The target was an RNA polymerase sigma factor (Sigma-70 family) from Clostridium.

Target sequence: MDKEIYSLIKKRSEKGMELLINEYAPLIKAIVKKHLYNFPQYHEECINDVYLKIWNNITSFDKEKNILKNWIAAIAKYRAIDYKRKYLKTLEHINVKLEM

Starting nanobody, numbered sequentially along the chain: QVQLVESGGGVVQPGRSLRLSCAASGSISSIKGVGWYRQAPGKQRELVASISIKFGITNYADSVKGRFTISRDNSKNTMYLQMNSLKPEDTAVYYCYASRRLLIQEPRDDPNSYWGQGTQVTVSS

Folding the sequences together gives this model.
């Protein structure tokens, strides 16, 4: 399954993304919910960004050094953390304006 | 053959909202993704928002995240762009876009792509 998903996405076949979503959507969702707990309103956007990052960066996956599941999990984790940092920053800017 | 008709453009003050609509007709069964592009005077056409029909995968330009929301009416072959907190920088012609591609990121002018005629949005103080 992972070899087929990787091969299809590397060939730019969107069937590979359909297979990836069917197999890994529960994992991606769980990771995003865990790391972006404080901002549930942004979970869907973050999950969608994870899919796009996978599609755009499949050539960065090194099958000789990693397994696809772990690479996907890392992307989901880092995207959720980046979203958390972005929206914490936005809250800080709003609080500064309100305190003026 | 796919026809796309936009509506909802206009002139508004900064901070206000508009909702754009795009109705699709014709041979729409092969369309996998839909979205909105915009082109400001002197600039290249850029993606604003897109959504895949089957999986609901969205893509937003960084400049509109948190302010704009793409949605679809499941029953009417119509998509919407809700544009909140409008800024003068959002002034552009907005084009409805439909594609046989699942993932919409870059504007394309090819046989897999269909464009509306555009609707003007002007945000001025």
């Amino acid at each position: 399954m992972d070899k087929e998903i990787y091969s299809l996405i590397k060939k730019r076949s969107e069937k590979g993304m359909e297979l990836l979503i069917n197999e890994y959507a529960p994992l991606i969702k769980a990771i995003v919910k865990k790391h972006l707990y404080n901002f549930p309103q942004y979970h869907e956007e973050c999950i969608n960004d994870v899919y796009l990052k996978i599609w755009n960066n499949i050539t960065s996956f090194d099958k000789e050094k990693n397994i696809l599941k772990n690479w996907i999990a890392a992307i989901a984790k880092y995207r959720a953390i980046d979203y958390k940092r972005k929206y914490l920053k936005t809250l800080e800017h709003i609080n500064v304006k309100l305190e003026m | 053959q796919v026809q796309l008709v936009e509506s909802g453009g206009g002139v508004v003050q900064p901070g206000r909202s508009l909702r754009l609509s795009c109705a699709a007709s014709g041979s729409i069964s092969s369309i996998k993704g839909v979205g909105w592009y915009r082109q400001a005077p002197g600039k290249q056409r850029e993606l604003v928002a897109s959504i895949s029909i089957k999986f609901g995968i969205t893509n937003y330009a960084d400049s509109v995240k948190g302010r704009f929301t793409i949605s679809r009416d499941n029953s009417k072959n119509t998509m919407y762009l809700q544009m909140n907190s409008l800024k003068p920088e959002d002034t552009a012609v907005y084009y409805c876009y439909a594609s046989r591609r699942l993932l919409i990121q870059e504007p394309r002018d090819d046989p897999n792509s269909y464009w509306g005629q555009g609707t003007q949005v002007t945000v001025s103080s």

All structures and outcomes described here were computed rather than measured, with each design judged at its predicted binding interface.

## Trial 1: position 57

Mutating binder isoleucine 57 to glutamine gave a predicted loss. In the starting design, the first reference, this CDR2 residue lay against target Ile21, Asn48 and Tyr51. The variant could not be placed reliably, perhaps because a polar amide suited that largely nonpolar patch poorly.

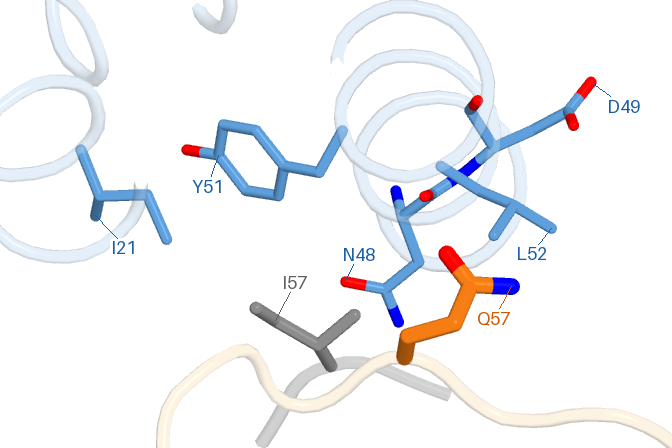
Isoleucine 57 (gray, old) to glutamine (orange, new), with target residues including Ile21, Asn48 and Tyr51 in blue. Each close-up shows one of several predicted models, with close polar atoms joined by dashes; the text goes by what most predictions agree on, which may be fewer bonds.

## Trial 2: position 59

Changing asparagine 59 to phenylalanine in CDR2 ranked better, and this design became the reference. Both side chains touched target Leu52, but an aromatic ring probably made a better partner for leucine than a polar amide did.

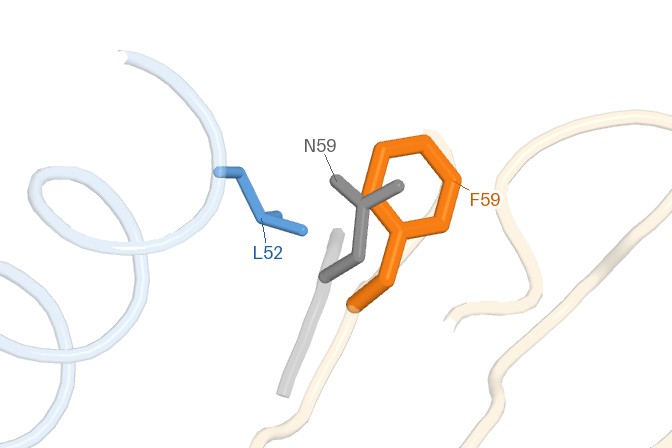
Asparagine 59 to phenylalanine, beside target Leu52.

## Trial 3: position 57

The mutation of binder isoleucine 57 to asparagine produced a large predicted loss and was discarded. Isoleucine had rested against target Ile21 and Tyr51, whereas the variant's placement was uncertain. A second loss with an amide suggested that this site needed a hydrophobic side chain.

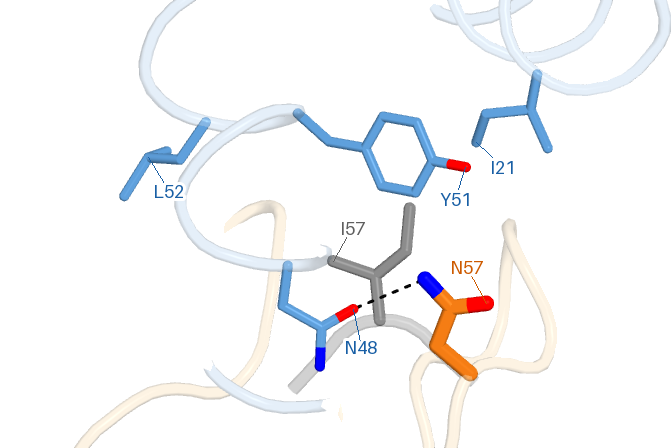
Isoleucine 57 to asparagine, with target Ile21, Asn48, Tyr51 and Leu52.

## Trial 4: positions 103 and 105

Two CDR3 mutations, leucine 103 to phenylalanine and glutamine 105 to glycine, together weakened predicted binding and were dropped. Leu103 had contacted target Trp55 and made a backbone hydrogen bond to Glu14, while Gln105 had touched target Leu52 and hydrogen-bonded to Asn56. No dependable complex emerged, and this trial could not separate the two effects.

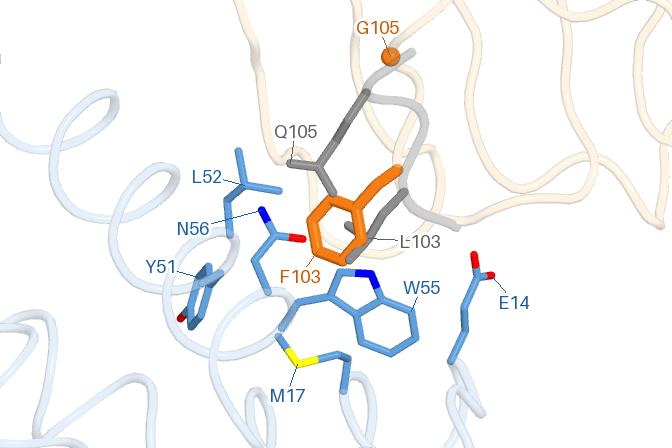
Leucine 103 to phenylalanine and glutamine 105 to glycine, near target Glu14, Leu52, Trp55 and Asn56.

## Trial 5: position 32

For lysine 32 to serine in CDR1, the predicted effect was negative, so the reference stood. Lysine had formed a salt bridge with target Glu18, which a short, neutral serine cannot supply. That may explain the loss, although the variant's own contacts were unresolved.

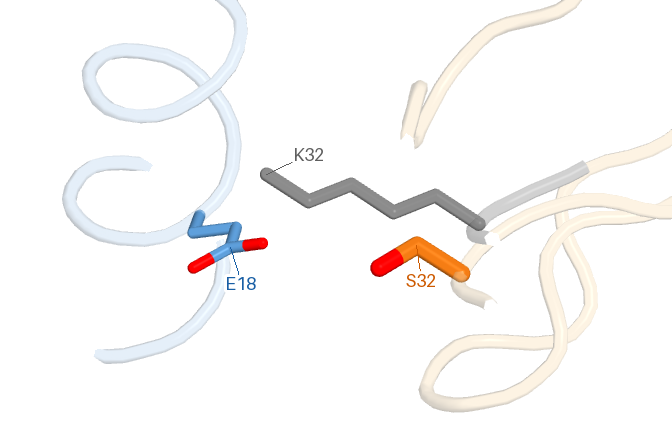
Lysine 32 to serine, with target Glu18.

## Trial 6: position 55

Mutating phenylalanine 55 to tyrosine in CDR2 brought a predicted gain and was carried forward alongside Phe59. The ring still lay against target Glu18 and Ile21, and the residue now also hydrogen-bonded to Glu18. The hydroxyl apparently added a polar interaction without sacrificing the packing.

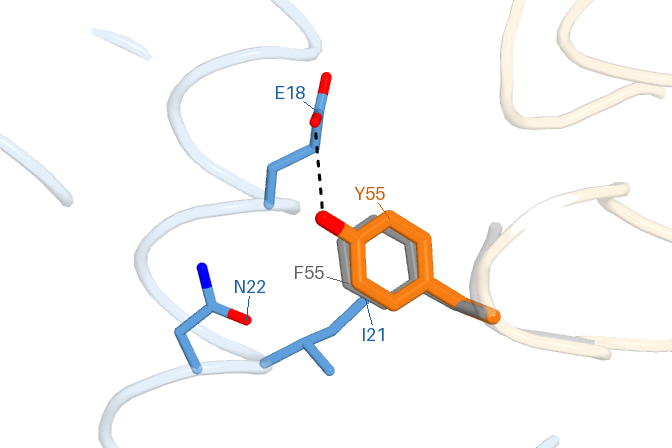
Phenylalanine 55 to tyrosine, with target Glu18, Ile21 and Asn22.

## Trial 7: positions 57 and 101

Combining isoleucine 57 to serine in CDR2 with arginine 101 to tyrosine in CDR3 ranked far worse, and neither was kept. Ile57 had packed against target Asn48 and Tyr51, while Arg101 only grazed target Glu14. The variant had no reliable binding geometry. Lost hydrophobic packing at position 57 would fit the earlier trials, but the tyrosine may also have contributed.

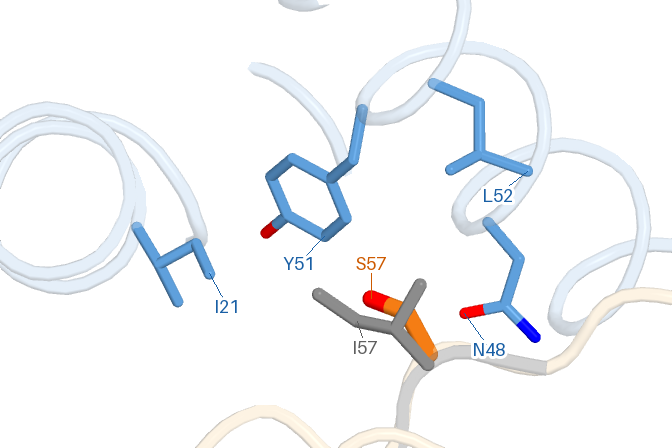
Isoleucine 57 to serine, overlaid on the reference's pose, with target Ile21, Asn48, Tyr51 and Leu52.

## Trial 8: positions 57 and 102

With binder isoleucine 57 changed to aspartate and leucine 102 to isoleucine, predicted binding was much weaker, leaving the reference unchanged. Ile57 had contacted target Asn48 and Tyr51, and Leu102 in CDR3 had engaged target Glu14 through packing and a backbone hydrogen bond. The new contacts could not be established. Burying a charge at 57 or moving the side-chain branch at 102 could each have been costly.

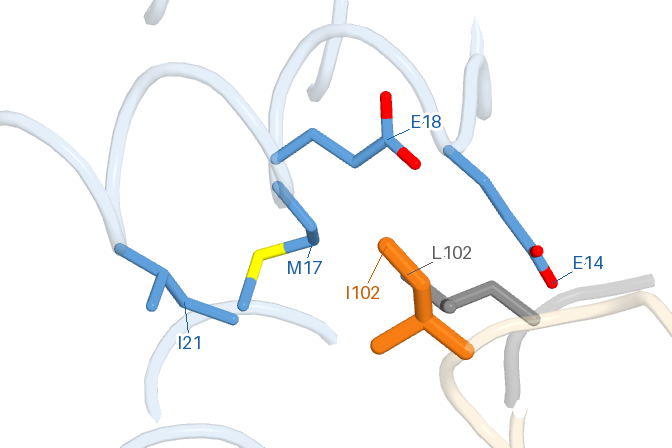
Leucine 102 to isoleucine, with target Glu14, Met17, Glu18 and Ile21.

## Trial 9: position 102

Binder leucine 102 to histidine, made alone, caused a large predicted loss and was rejected. Leucine's packing and backbone hydrogen bond with target Glu14 gave way to an uncertain complex. Because histidine has the same backbone groups, the cause probably lay in the polarity or fit of its side chain.

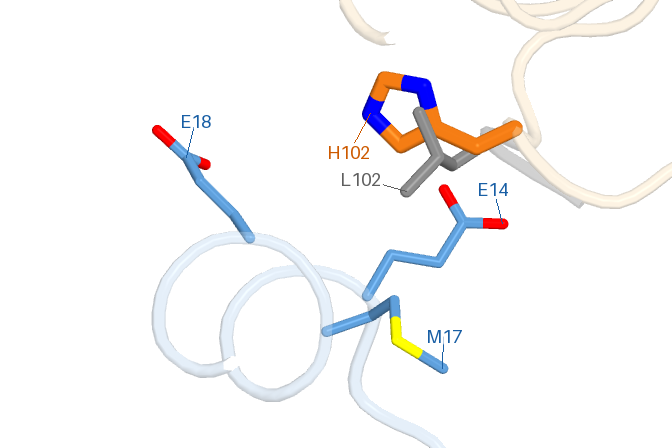
Leucine 102 to histidine, near target Glu14, Met17 and Glu18.

## Trial 10: position 55

Changing binder tyrosine 55 to isoleucine had a strongly negative predicted effect, so tyrosine stayed. It had covered target Glu18 and Ile21 and hydrogen-bonded to Glu18, whereas the variant lacked a well-defined position. Hydrophobicity alone seemed insufficient, since isoleucine has neither the reach nor the flat face of the ring.

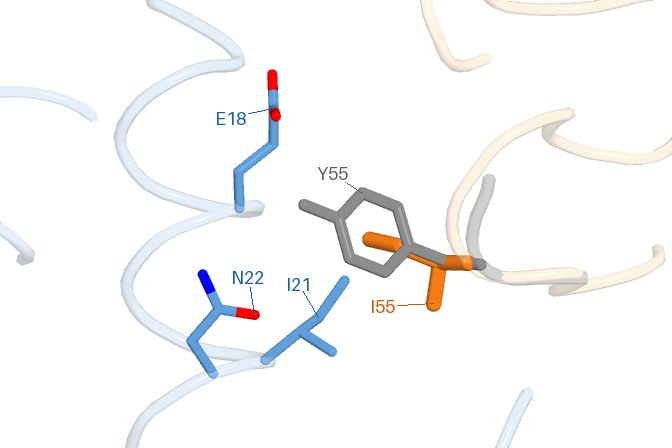
Tyrosine 55 to isoleucine, overlaid on the reference's pose, with target Glu18, Ile21 and Asn22.

## Trial 11: position 105

The mutation of binder glutamine 105 to glutamate ranked far worse and was set aside. Glutamine had lain against target Leu52 and hydrogen-bonded to Asn56, but no trustworthy arrangement was found for the variant. Glutamate has nearly the same shape, pointing to its charge or its lack of a hydrogen-bond donor as the likely cause.

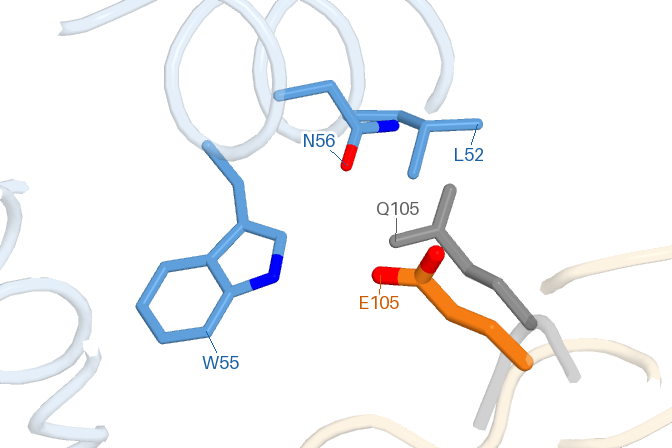
Glutamine 105 to glutamate, with target Leu52, Trp55 and Asn56.

## Trial 12: position 105

On its own, binder glutamine 105 to glycine gave a large predicted loss, and the reference was retained. The variant could not be positioned with confidence. Glycine removed the side chain that had met target Leu52 and Asn56 and may also have loosened CDR3. Taken with the glutamate result, this suggested that the neutral amide mattered.

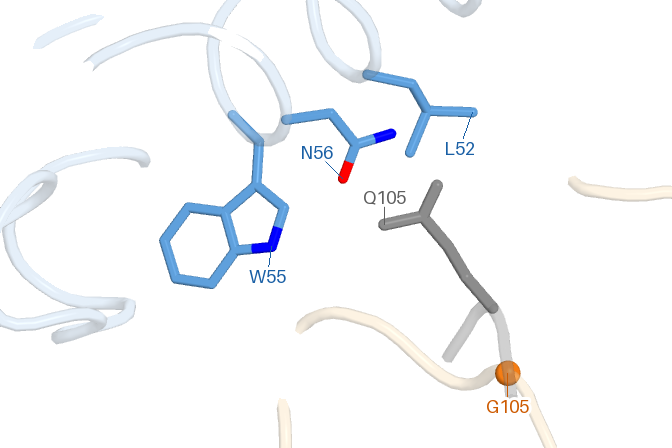
Glutamine 105 to glycine, with target Leu52, Trp55 and Asn56.

## Trial 13: positions 58 and 101

Threonine 58 to phenylalanine in CDR2, together with arginine 101 to lysine in CDR3, produced a large predicted gain and set a new reference. Threonine had hydrogen-bonded to target Asn48. Phenylalanine bonded to it through the backbone and also packed against target Glu44, Glu45 and Asn48, whose side chains offer carbon surface despite their polar tips. Lys101, like arginine, only brushed target Glu14.

Elsewhere, binder Ile57 lost contact with target Asn48, and binder Phe59 with target Leu52. The broader packing at 58 was a plausible source of the gain, but neither mutation was tested alone.

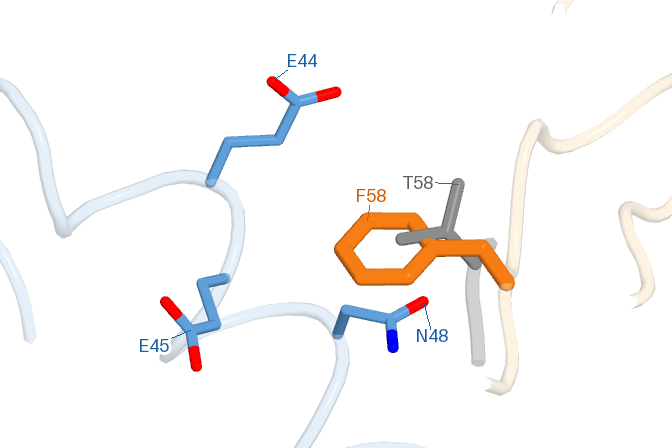
Threonine 58 to phenylalanine, with target Glu44, Glu45 and Asn48.

## Trial 14: positions 32 and 103

When binder lysine 32 was changed to threonine and leucine 103 to isoleucine, the design ranked worse and was not adopted. Thr32 lost the salt bridge to target Glu18 and made no consistent contact. Ile103 preserved the backbone hydrogen bond to target Glu14 and the packing against Trp55, but binder Ile57 no longer met target Tyr51. The missing salt bridge echoed trial 5, although a cost from Ile103 could not be excluded.

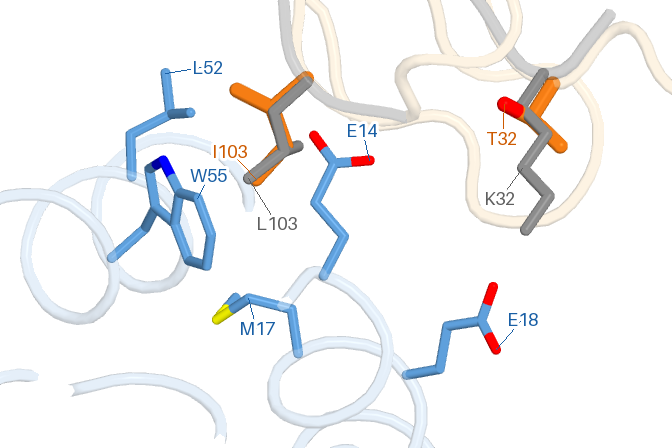
Lysine 32 to threonine and leucine 103 to isoleucine, near target Glu14, Glu18 and Trp55.

## Trial 15: position 55

Mutating binder tyrosine 55 to arginine made predicted binding much weaker, and the reference held. In this reference, tyrosine packed against target Glu18 and Ile21 without its earlier hydrogen bond. Arginine kept that packing and added a salt bridge to Glu18 and a hydrogen bond to target Asn22. However, binder Lys32 lost its own bridge to Glu18, and binder Ile57 lost contact with target Tyr51. Arginine may have competed with Lys32 and disturbed the neighboring packing.

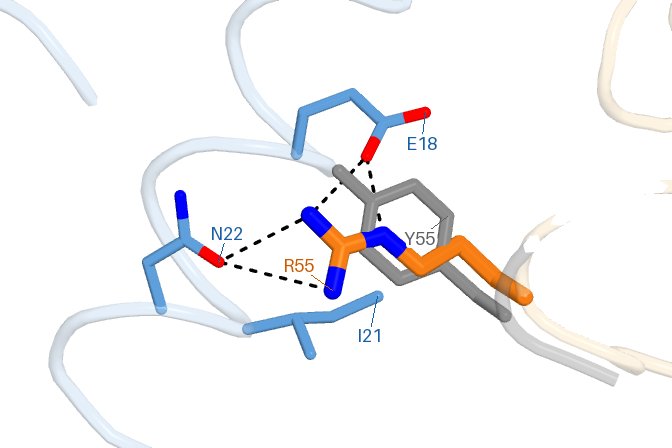
Tyrosine 55 to arginine, with target Glu18, Ile21 and Asn22.

## Trial 16: position 102

For binder leucine 102 to phenylalanine, the predicted effect was about neutral, so leucine remained. Phenylalanine kept the packing and backbone hydrogen bond with target Glu14 and also reached Glu18. Binder Lys101 and Leu103 gained packing against Glu14, and Leu103 against target Met17, but the salt bridge between binder Lys32 and Glu18 disappeared. These changes may have offset one another.

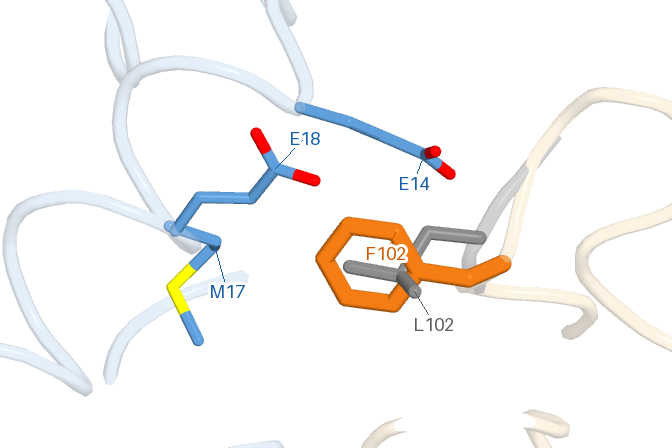
Leucine 102 to phenylalanine, with target Glu14, Met17 and Glu18.

## Final design and target preferences

The best design came from trial 13 and ranked far better than the start, with a confidently predicted interface. It carried phenylalanine 55 to tyrosine, threonine 58 to phenylalanine, asparagine 59 to phenylalanine and arginine 101 to lysine.

Final sequence: QVQLVESGGGVVQPGRSLRLSCAASGSISSIKGVGWYRQAPGKQRELVASISIKYGIFFYADSVKGRFTISRDNSKNTMYLQMNSLKPEDTAVYYCYASRKLLIQEPRDDPNSYWGQGTQVTVSS

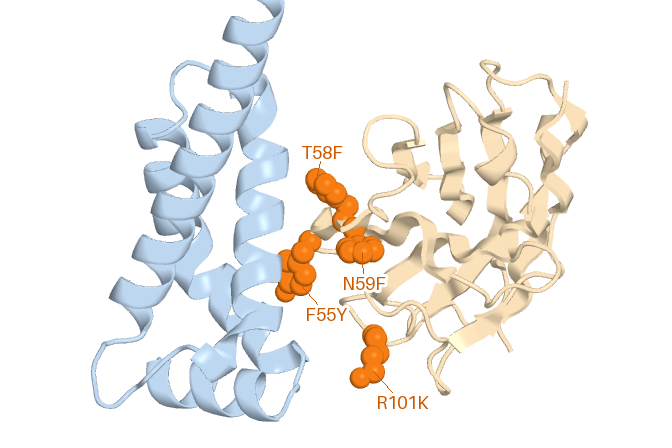
The final complex, with the target pale blue, the binder pale orange and side chains that differ from the start as orange spheres.

The predictions favored an aromatic and hydrophobic CDR2 against the target's helices. This meant a ring at 55, preferably tyrosine, on target Glu18 and Ile21, and isoleucine at 57 on target Tyr51 and Leu52. Phenylalanine at 58, introduced together with Lys101, covered target Glu44, Glu45 and Asn48. Phenylalanine at 59 helped when introduced, although its contact did not persist.

Outside CDR2, they favored lysine at 32 to pair with target Glu18, and a neutral glutamine at 105 to meet target Leu52 and Asn56. Leucines at 102 and 103 held target Glu14 through backbone hydrogen bonds, with 103 also resting on target Trp55 and 102 tolerating phenylalanine.

The predictions disfavored polar or charged residues at 57, isoleucine or arginine at 55, small neutral residues at 32, histidine at 102, and glutamate or glycine at 105. Added contacts brought no predicted gain in the variants that also lost the Lys32 salt bridge.